Designing an antibody Fv against an ArnR1-like winged helix protein

The target is an ArnR1-like winged helix-turn-helix domain-containing protein from a Candidatus Bathyarchaeota archaeon, and the sequence may cover just one domain.

Target sequence: MPHQKPSKLELYVEILRSLEKLQSSNILSIQEATNIEQAFLRRAMSFLEAQNLVRRESVQNETFYMTTPRGDRVSRYFTASPQPEQPNENPLNRLA

Starting Fv: VH: DVQLQESGPSLVKPSQTLSLTCSVTGDIDELGGLSWIRKFPGNRLEYMGYVSYSGSTGYNPSLKSRISITRDTSKNQYYLDLNSVTTEDTATYYCANRYFEYWGQGTLVTVSA VL: DIVLTQSPATLSVTPGNSVSLSCRASQSISLRVHWYQQKSHESPRLLIKYAATRESGIPSRFSGSGSGTDFTLSINSVETEDFGMYFCQQTPGELRTFGGGTKLEIK

The two are predicted to dock like this:
């Protein structure tokens, strides 16, 4: 009985793990690495940036994304631990 | 700032495993992950591989069957193991943070009978 | 895989003159090129990131340019401390490969 689609949290963690592997990631590289639908990916990057889990560096007319130290800790936490089942709580707020 | 320091043997015999340690002090949040790079006597640099903050690894395909990069986060230490060395593995070995802003001082490893 | 070709392999220059070092990628890498200096008996030092952005503390005589496949490091009015090896590096994907290097030496 596999799930047919991942949760938002699973997708956020996949994005963070992808950024850890990619040194210089623009949105197209992240999409190619994660195979996440583009509209969701753009909203997810905005959310992750607002949570200070990713940051951007704009160079000329290109934007590159990378994880912040807080984003690295979040990625490590959810890679190393079972995910708690708390549907009404944003689990990213539990990480400092 | 973060400080990186390589340590390990300076002489290894052919067919043995080369094992090096990178010790990290200072602001470890600036590390982001750890890469190993080596410089051959002809001044050519070769990227060997990385271990990310979450524990994922990526290796240079030319080394993939022989290399292992691991870490012990409780000790802030990162490790390079290179199996089955030959004299062609003689090089100065460096560790560097994810963004290559901080490098260790390097350690020369000679592979010789 | 992406190959970086640096030229020339050796560049001899009289201090005070200006030089340009070339790095060519086998396929487009956008702005994802970085430049390093390595003097004798020292670790590599990041000079330029993303083709043209000078790292903090790097003298303004160093500048970078280019996009896509052709990249240049320029050193305006070379000083005696500038001699040594210069490497370009590409960072698309998971591997961070280096070019073969250019040796800058006194003429």
């Amino acid at each position: 009985m596999p799930h047919q689609k991942p949760s938002k949290l699973e997708l956020y963690v996949e994005i963070l793990r992808s950024l850890e592997k990619l040194q210089s990631s623009n949105i197209l590289s992240i999409q190619e690495a994660t195979n996440i639908e583009q509209a969701f990916l753009r909203r997810a990057m905005s959310f992750l940036e607002a949570q200070n889990l990713v940051r951007r560096e704009s160079v000329q007319n290109e934007t590159f994304y990378m994880t912040t130290p807080r984003g690295d800790r979040v990625s490590r936490y959810f890679t190393a631990s079972p995910q708690p089942e708390q549907p009404n709580e944003n689990p990213l707020n539990r990480l400092a | 700032d973060v400080q990186l320091q390589e340590s390990g043997p300076s002489l290894v015999k052919p067919s043995q495993t080369l094992s090096l340690t990178c010790s990290v002090t200072g602001d470890i949040d600036e590390l982001g992950g750890l890469s190993w790079i080596r410089k051959f006597p002809g001044n050519r640099l070769e990227y060997m591989g990385y271990v990310s903050y979450s524990g994922s690894t990526g290796y240079n395909p030319s080394l993939k069957s022989r290399i292992s990069i691991t870490r012990d986060t409780s000790k802030n230490q990162y490790y390079l193991d290179l199996n089955s060395v030959t004299t062609e593995d003689t090089a100065t070995y460096y560790c560097a943070n994810r963004y290559f802003e901080y490098w260790g001082q390097g350690t020369l490893v000679t592979v010789s009978a | 895989d992406i190959v970086l070709t640096q030229s020339p392999a050796t560049l001899s220059v009289t201090p005070g003159n200006s030089v340009s070092l070339s790095c060519r990628a086998s396929q487009s890498i956008s702005l994802r090129v970085h430049w390093y200096q390595q003097k004798s008996h020292e670790s590599p030092r990041l000079l330029i990131k993303y083709a043209a952005t000078r790292e903090s503390g790097i003298p303004s005589r160093f500048s970078g340019s280019g996009s896509g496949t052709d990249f240049t490091l320029s050193i305006n009015s070379v000083e005696t401390e500038d001699f040594g090896m210069y490497f370009c590096q590409q960072t698309p994907g998971e591997l961070r490969t280096f070019g073969g290097g250019t040796k800058l030496e006194i003429k």

The site spans helices bearing Glu20, Lys21, Asp72 and Arg76, a loop containing Gln23 and Ser24, and strands carrying Glu57, Val59 and Phe64. Target residues have no prefix, while H: and L: mark the antibody's heavy and light chains, each numbered sequentially.

All structures and effects on binding here are computed rather than measured. Each step is compared with the baseline, the best design so far, and its mutations are kept only where stated.

Problem 1. L:Tyr50, in CDR-L2, lies against Ser24, Glu57, Val59 and Phe64. Is the L:Tyr50 to Arg variant predicted to bind less or more avidly than the baseline?

Solution. Far less avidly. The complex cannot be modelled with confidence, so the new contacts are unknown. A flexible, charged chain may be a poor substitute for a ring on this partly hydrophobic patch.

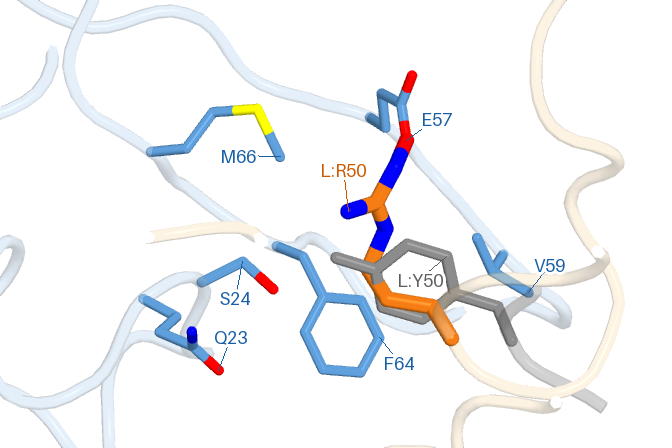
L:Tyr50 to Arg near Glu57, Val59 and Phe64, with the old side chain gray, the new one orange and target residues blue. The close-ups each come from a single predicted structure, whose polar contacts are dashed; only those that persist from model to model count as bonds in the text.

Problem 2. H:Asp29, in CDR-H1, touches Pro69 and forms a salt bridge with Arg73, while H:Tyr50, in CDR-H2, grazes Lys21. True or false: H:Asp29 to Glu with H:Tyr50 to Thr changes predicted binding very little.

Solution. False; predicted binding deteriorates. The longer glutamate keeps the salt bridge but leaves Pro69, and the threonine makes no lasting contact. Either loss could matter.

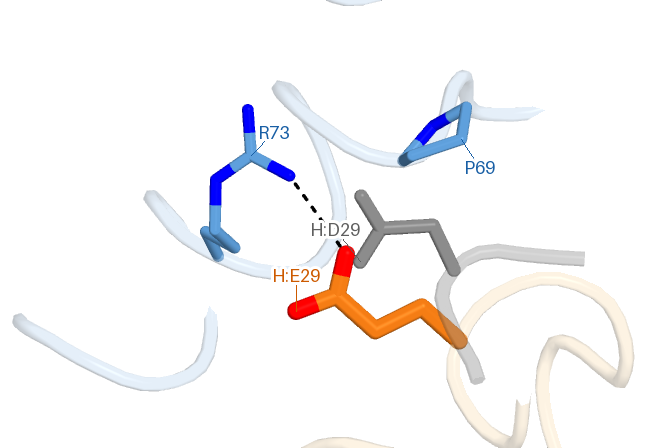
H:Asp29 to Glu, with Pro69 and Arg73.

Problem 3. H:Ser56, in CDR-H2, only brushes Arg17 and Lys21, and H:Tyr99, in CDR-H3, only brushes Gln23, Met66 and Thr67. What do H:Ser56 to Ile and H:Tyr99 to Phe do to binding?

Solution. They strengthen predicted binding, and both enter the baseline. The isoleucine rests on Arg17 and Lys21, whose long carbon stems can suit a hydrophobic partner. The phenylalanine settles against Gln23 and Met66, and L:Tyr50 gains a hydrogen bond to Ser24. Closer packing probably helps, though neither mutation can be credited alone.

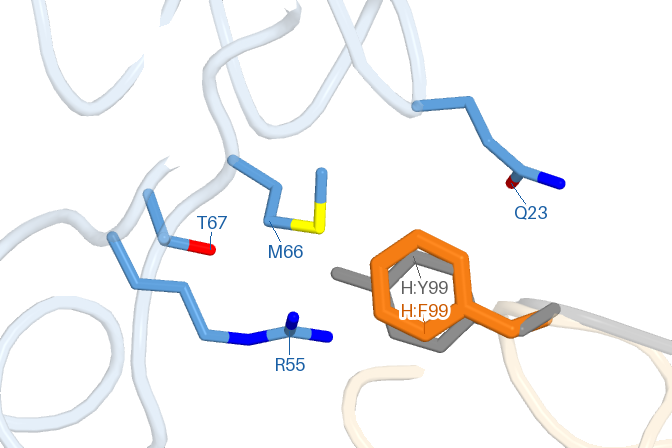
H:Tyr99 to Phe, with Gln23, Met66 and Thr67.

Problem 4. H:Tyr53, in CDR-H2, packs against Asp72, Arg73 and Arg76, while L:Thr53, in CDR-L2, just reaches Val59. Is H:Tyr53 to Lys with L:Thr53 to Met an upgrade?

Solution. No, it is a large predicted downgrade. The methionine packs against Val59, but the lysine only skims Glu20 and Arg76, and H:Ser54 loses its backbone hydrogen bond to Glu20. Trading a ring for a positive charge beside arginines is a plausible, though untested, cause.

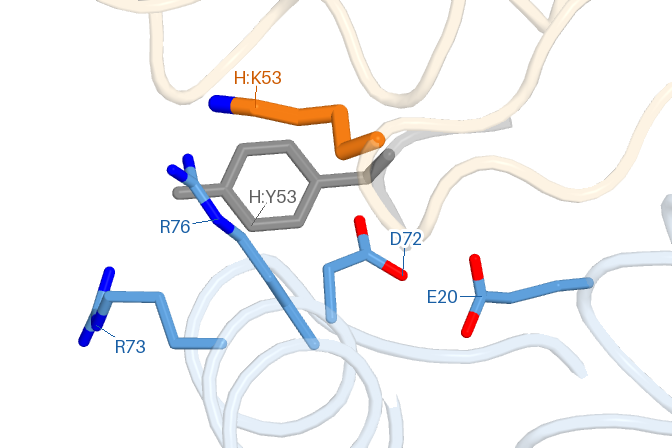
H:Tyr53 to Lys, with Glu20, Asp72, Arg73 and Arg76.

Problem 5. H:Ser52, in CDR-H2, hydrogen-bonds to Glu20. L:Arg32, in CDR-L1, hydrogen-bonds to Ser29 and leans on Phe64. Could you tell me whether H:Ser52 to Tyr with L:Arg32 to Lys is likely to hurt the interaction?

Solution. Yes, the prediction is that it hurts badly. The tyrosine still touches Glu20 but bonds to Gln23 instead, and the lysine keeps Phe64 while losing Ser29. Either the bulkier ring or the missing guanidinium group could be responsible.

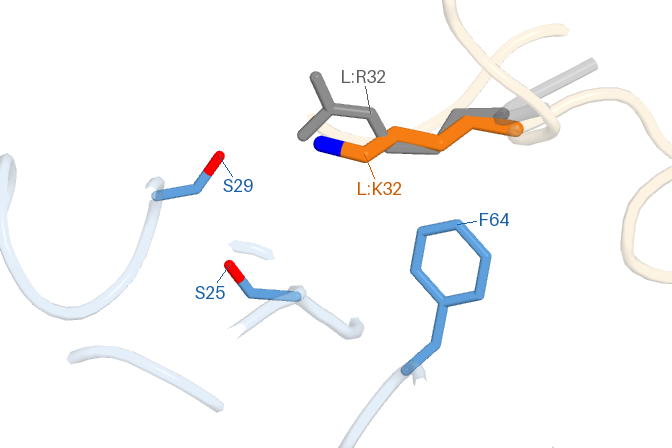
L:Arg32 to Lys, with Ser29 and Phe64.

Problem 6. H:Phe100, in CDR-H3, makes glancing contact with Gln23. Is the H:Phe100 to Leu variant expected to bind less or more avidly?

Solution. About equally avidly, so the baseline stands. The leucine has no stable target contact, and L:Arg96 loses its bond to the Lys21 backbone. The ring apparently contributes little at the interface.

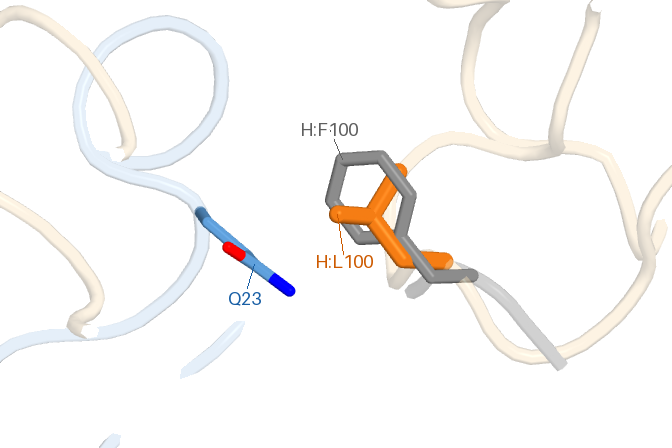
H:Phe100 to Leu, with Gln23.

Problem 7. H:Ser54, in CDR-H2, hydrogen-bonds to Glu20 through both backbone and side chain, and touches Arg76. True or false: H:Ser54 to Pro changes predicted binding very little.

Solution. False; predicted binding deteriorates sharply. Proline sits against Glu20, Ser75 and Arg76, but it has neither a backbone NH nor a hydroxyl to offer the carboxylate. Packing seems unable to replace those bonds, and the stiffer backbone may add to the cost.

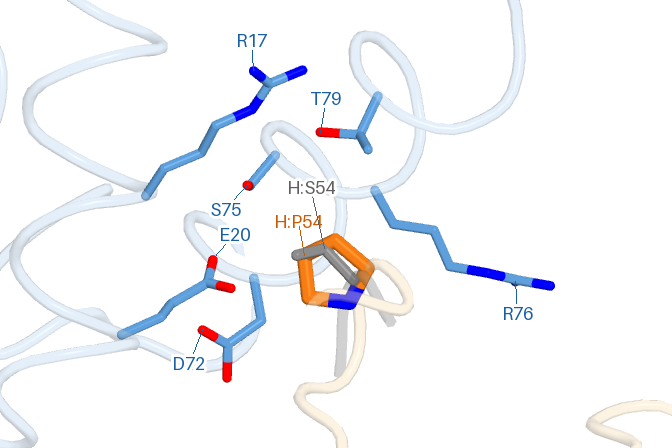
H:Ser54 to Pro, with Glu20, Ser75 and Arg76.

Problem 8. L:Arg96, in CDR-L3, hydrogen-bonds to the Lys21 backbone and to Gln23, against which it also packs. What does L:Arg96 to Ala do to binding?

Solution. Nothing notable; predicted binding holds steady, and the baseline stays. The alanine scarcely reaches Gln23, while H:Arg98 gives up Thr67 and Asp72 and engages Glu20. That rearrangement may offset the losses.

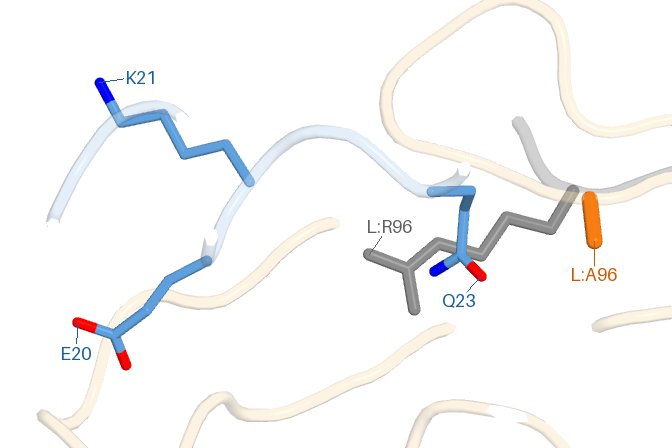
L:Arg96 to Ala, with Glu20, Lys21 and Gln23.

Problem 9. L:Ser30, in CDR-L1, hydrogen-bonds to Glu62. Is L:Ser30 to Ala an upgrade?

Solution. No, it is a predicted sideways move. The alanine makes no lasting target contact. The lost bond may be worth little because water can satisfy Glu62 equally well.

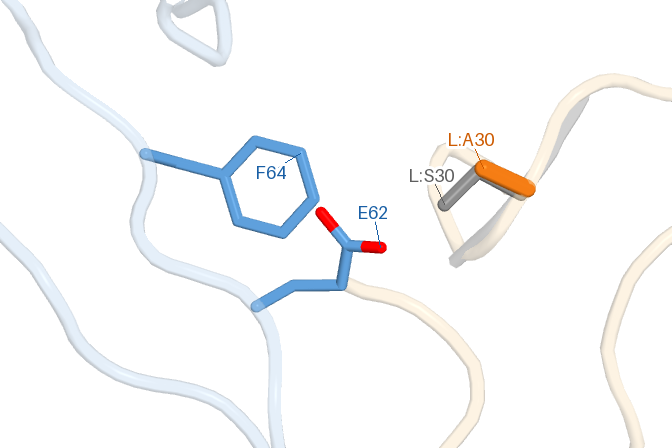
L:Ser30 to Ala, with Glu62 and Phe64.

Problem 10. H:Tyr53 covers Asp72, Arg73 and Arg76. H:Arg98, in CDR-H3, hydrogen-bonds to Thr67 and the backbones of Leu19 and Gln23, and forms a salt bridge with Asp72. Is H:Tyr53 to Glu with H:Arg98 to Thr likely to hurt the interaction?

Solution. Yes, severely, according to the prediction. The glutamate keeps the tyrosine's packing partners and adds a salt bridge to Arg76, but the threonine has no steady hold on the target. Losing the arginine's network probably contributes, although the glutamate may share the blame.

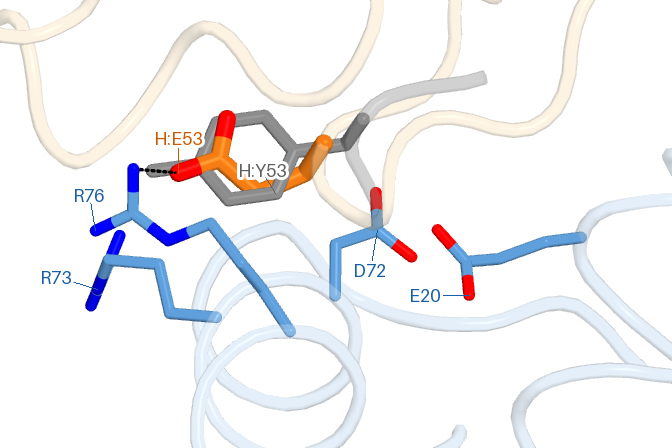
H:Tyr53 to Glu, with Asp72, Arg73 and Arg76.

Problem 11. L:Tyr50 hydrogen-bonds to Ser24 and packs against it, Glu57, Val59 and Phe64. Is the L:Tyr50 to Glu variant predicted to bind less or more avidly?

Solution. Less avidly. The glutamate packs only against Val59 and brings its negative charge close to Glu57. Since arginine also fares poorly here, the missing ring probably matters beyond any repulsion.

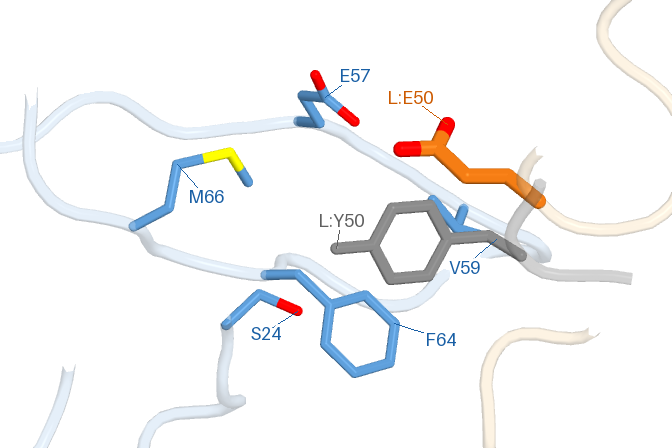
L:Tyr50 to Glu, with Ser24, Glu57, Val59 and Phe64.

Problem 12. H:Ser52 hydrogen-bonds to Glu20, and H:Ile56 rests on Arg17 and Lys21. True or false: H:Ser52 to Asn with H:Ile56 to Ala changes predicted binding very little.

Solution. False; predicted binding drops steeply. The asparagine touches Glu20 without bonding to it, the alanine falls short of the target, and H:Ser54 loses its backbone bond to Glu20. Both the polar grip and the neighboring packing suffer, so the cause cannot be pinned on one mutation.

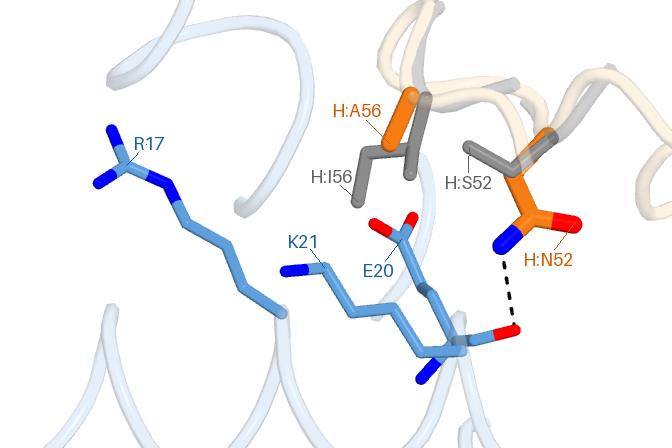
H:Ser52 to Asn and H:Ile56 to Ala, with Arg17, Glu20 and Lys21.

Problem 13. L:Arg96 bonds to Gln23 and the Lys21 backbone. What does L:Arg96 to Phe do to binding?

Solution. It weakens predicted binding. The ring packs against Gln23 without hydrogen bonds, and H:Tyr50 picks up the Lys21 backbone. Alanine also lacks those bonds yet is tolerated, so the likelier trouble is a rigid, bulky ring in a polar spot.

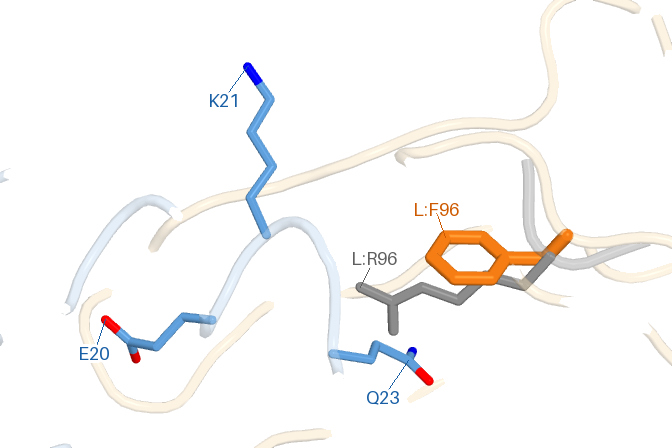
L:Arg96 to Phe, with Lys21 and Gln23.

Problem 14. H:Arg98 links Leu19, Gln23, Thr67 and Asp72. Is H:Arg98 to Ala an upgrade?

Solution. No, it is a predicted downgrade. Only the bond from its own backbone to Gln23 survives. This isolated change suggests that the arginine's reach and charge help hold the complex together.

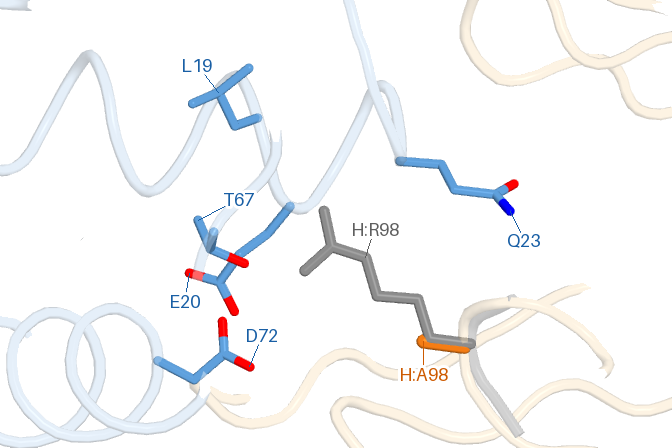
H:Arg98 to Ala, with Leu19, Gln23, Thr67 and Asp72.

Problem 15. H:Phe99 lies against Gln23 and Met66, while L:Tyr50 bonds to Ser24 and covers Glu57, Val59 and Phe64. Is H:Phe99 to Tyr with L:Tyr50 to Phe likely to hurt the interaction?

Solution. Yes, it is predicted to hurt. Both rings keep their packing partners, and L:Phe50 also reaches Met66, but its bond to Ser24 is gone. The cost could come from removing one hydroxyl, from adding the other near Met66, or both.

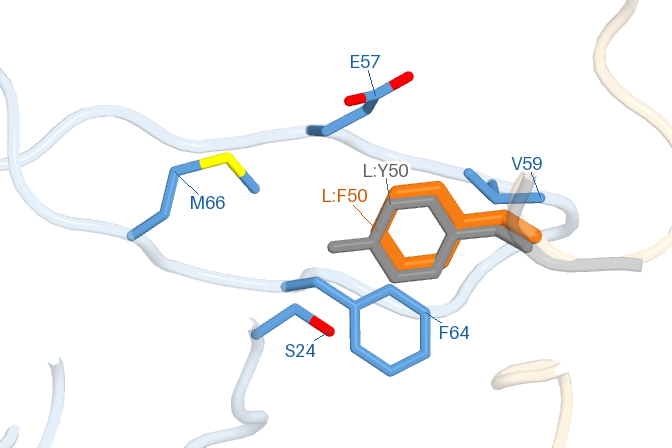
L:Tyr50 to Phe, with Ser24, Val59, Phe64 and Met66.

Problem 16. L:Pro92, in CDR-L3, lightly touches Leu22. Is the L:Pro92 to Lys variant expected to bind less or more avidly?

Solution. More avidly, and it becomes the baseline. The lysine still only grazes Leu22, so its own contacts do not explain the gain. H:Tyr50 now packs against Lys21 and L:Arg96 against Leu22, suggesting that removing the proline may let the loop settle differently.

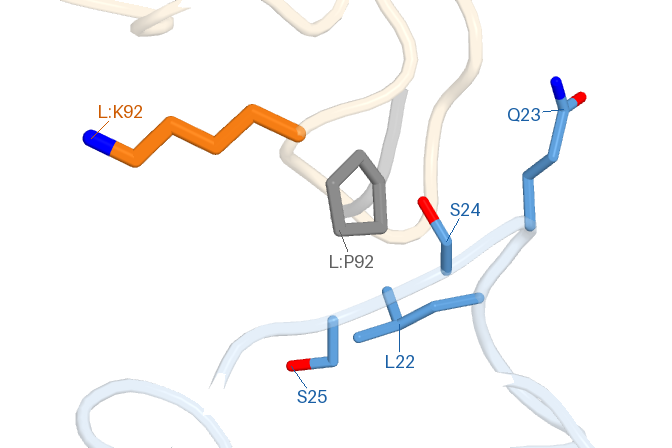
L:Pro92 to Lys, with Leu22, Gln23 and Ser24.

The best design carries H:Ser56 to Ile, H:Tyr99 to Phe and L:Pro92 to Lys. It is predicted to bind far better than the starting Fv, with a confidently modelled interface.

Final Fv: VH: DVQLQESGPSLVKPSQTLSLTCSVTGDIDELGGLSWIRKFPGNRLEYMGYVSYSGITGYNPSLKSRISITRDTSKNQYYLDLNSVTTEDTATYYCANRFFEYWGQGTLVTVSA VL: DIVLTQSPATLSVTPGNSVSLSCRASQSISLRVHWYQQKSHESPRLLIKYAATRESGIPSRFSGSGSGTDFTLSINSVETEDFGMYFCQQTKGELRTFGGGTKLEIK

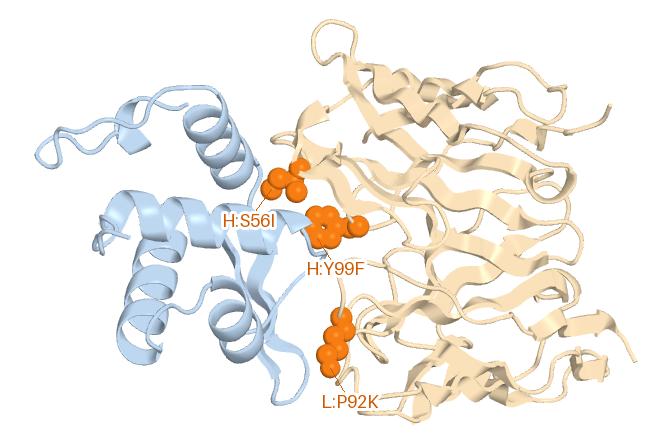
The final complex, with the target pale blue, the binder pale orange and side chains that differ from the start as orange spheres.

For this target, the predictions favor hydrogen-bond donors around Glu20, long charged reach toward Thr67 and Asp72, and a ring over Val59 and Phe64. Single mutations support H:Ser54, H:Arg98 and L:Tyr50 in those respective roles. Paired mutations give less direct support for small, polar H:Ser52, aromatic H:Tyr53 across Arg73 and Arg76, and hydrophobic H:Ile56 and H:Phe99.

The predictions also prefer L:Lys92 to proline, and they tolerate L:Ala30, L:Ala96 and H:Leu100 individually. They argue against proline in place of H:Ser54, either charge in place of L:Tyr50, a short side chain in place of H:Arg98, and phenylalanine in place of L:Arg96.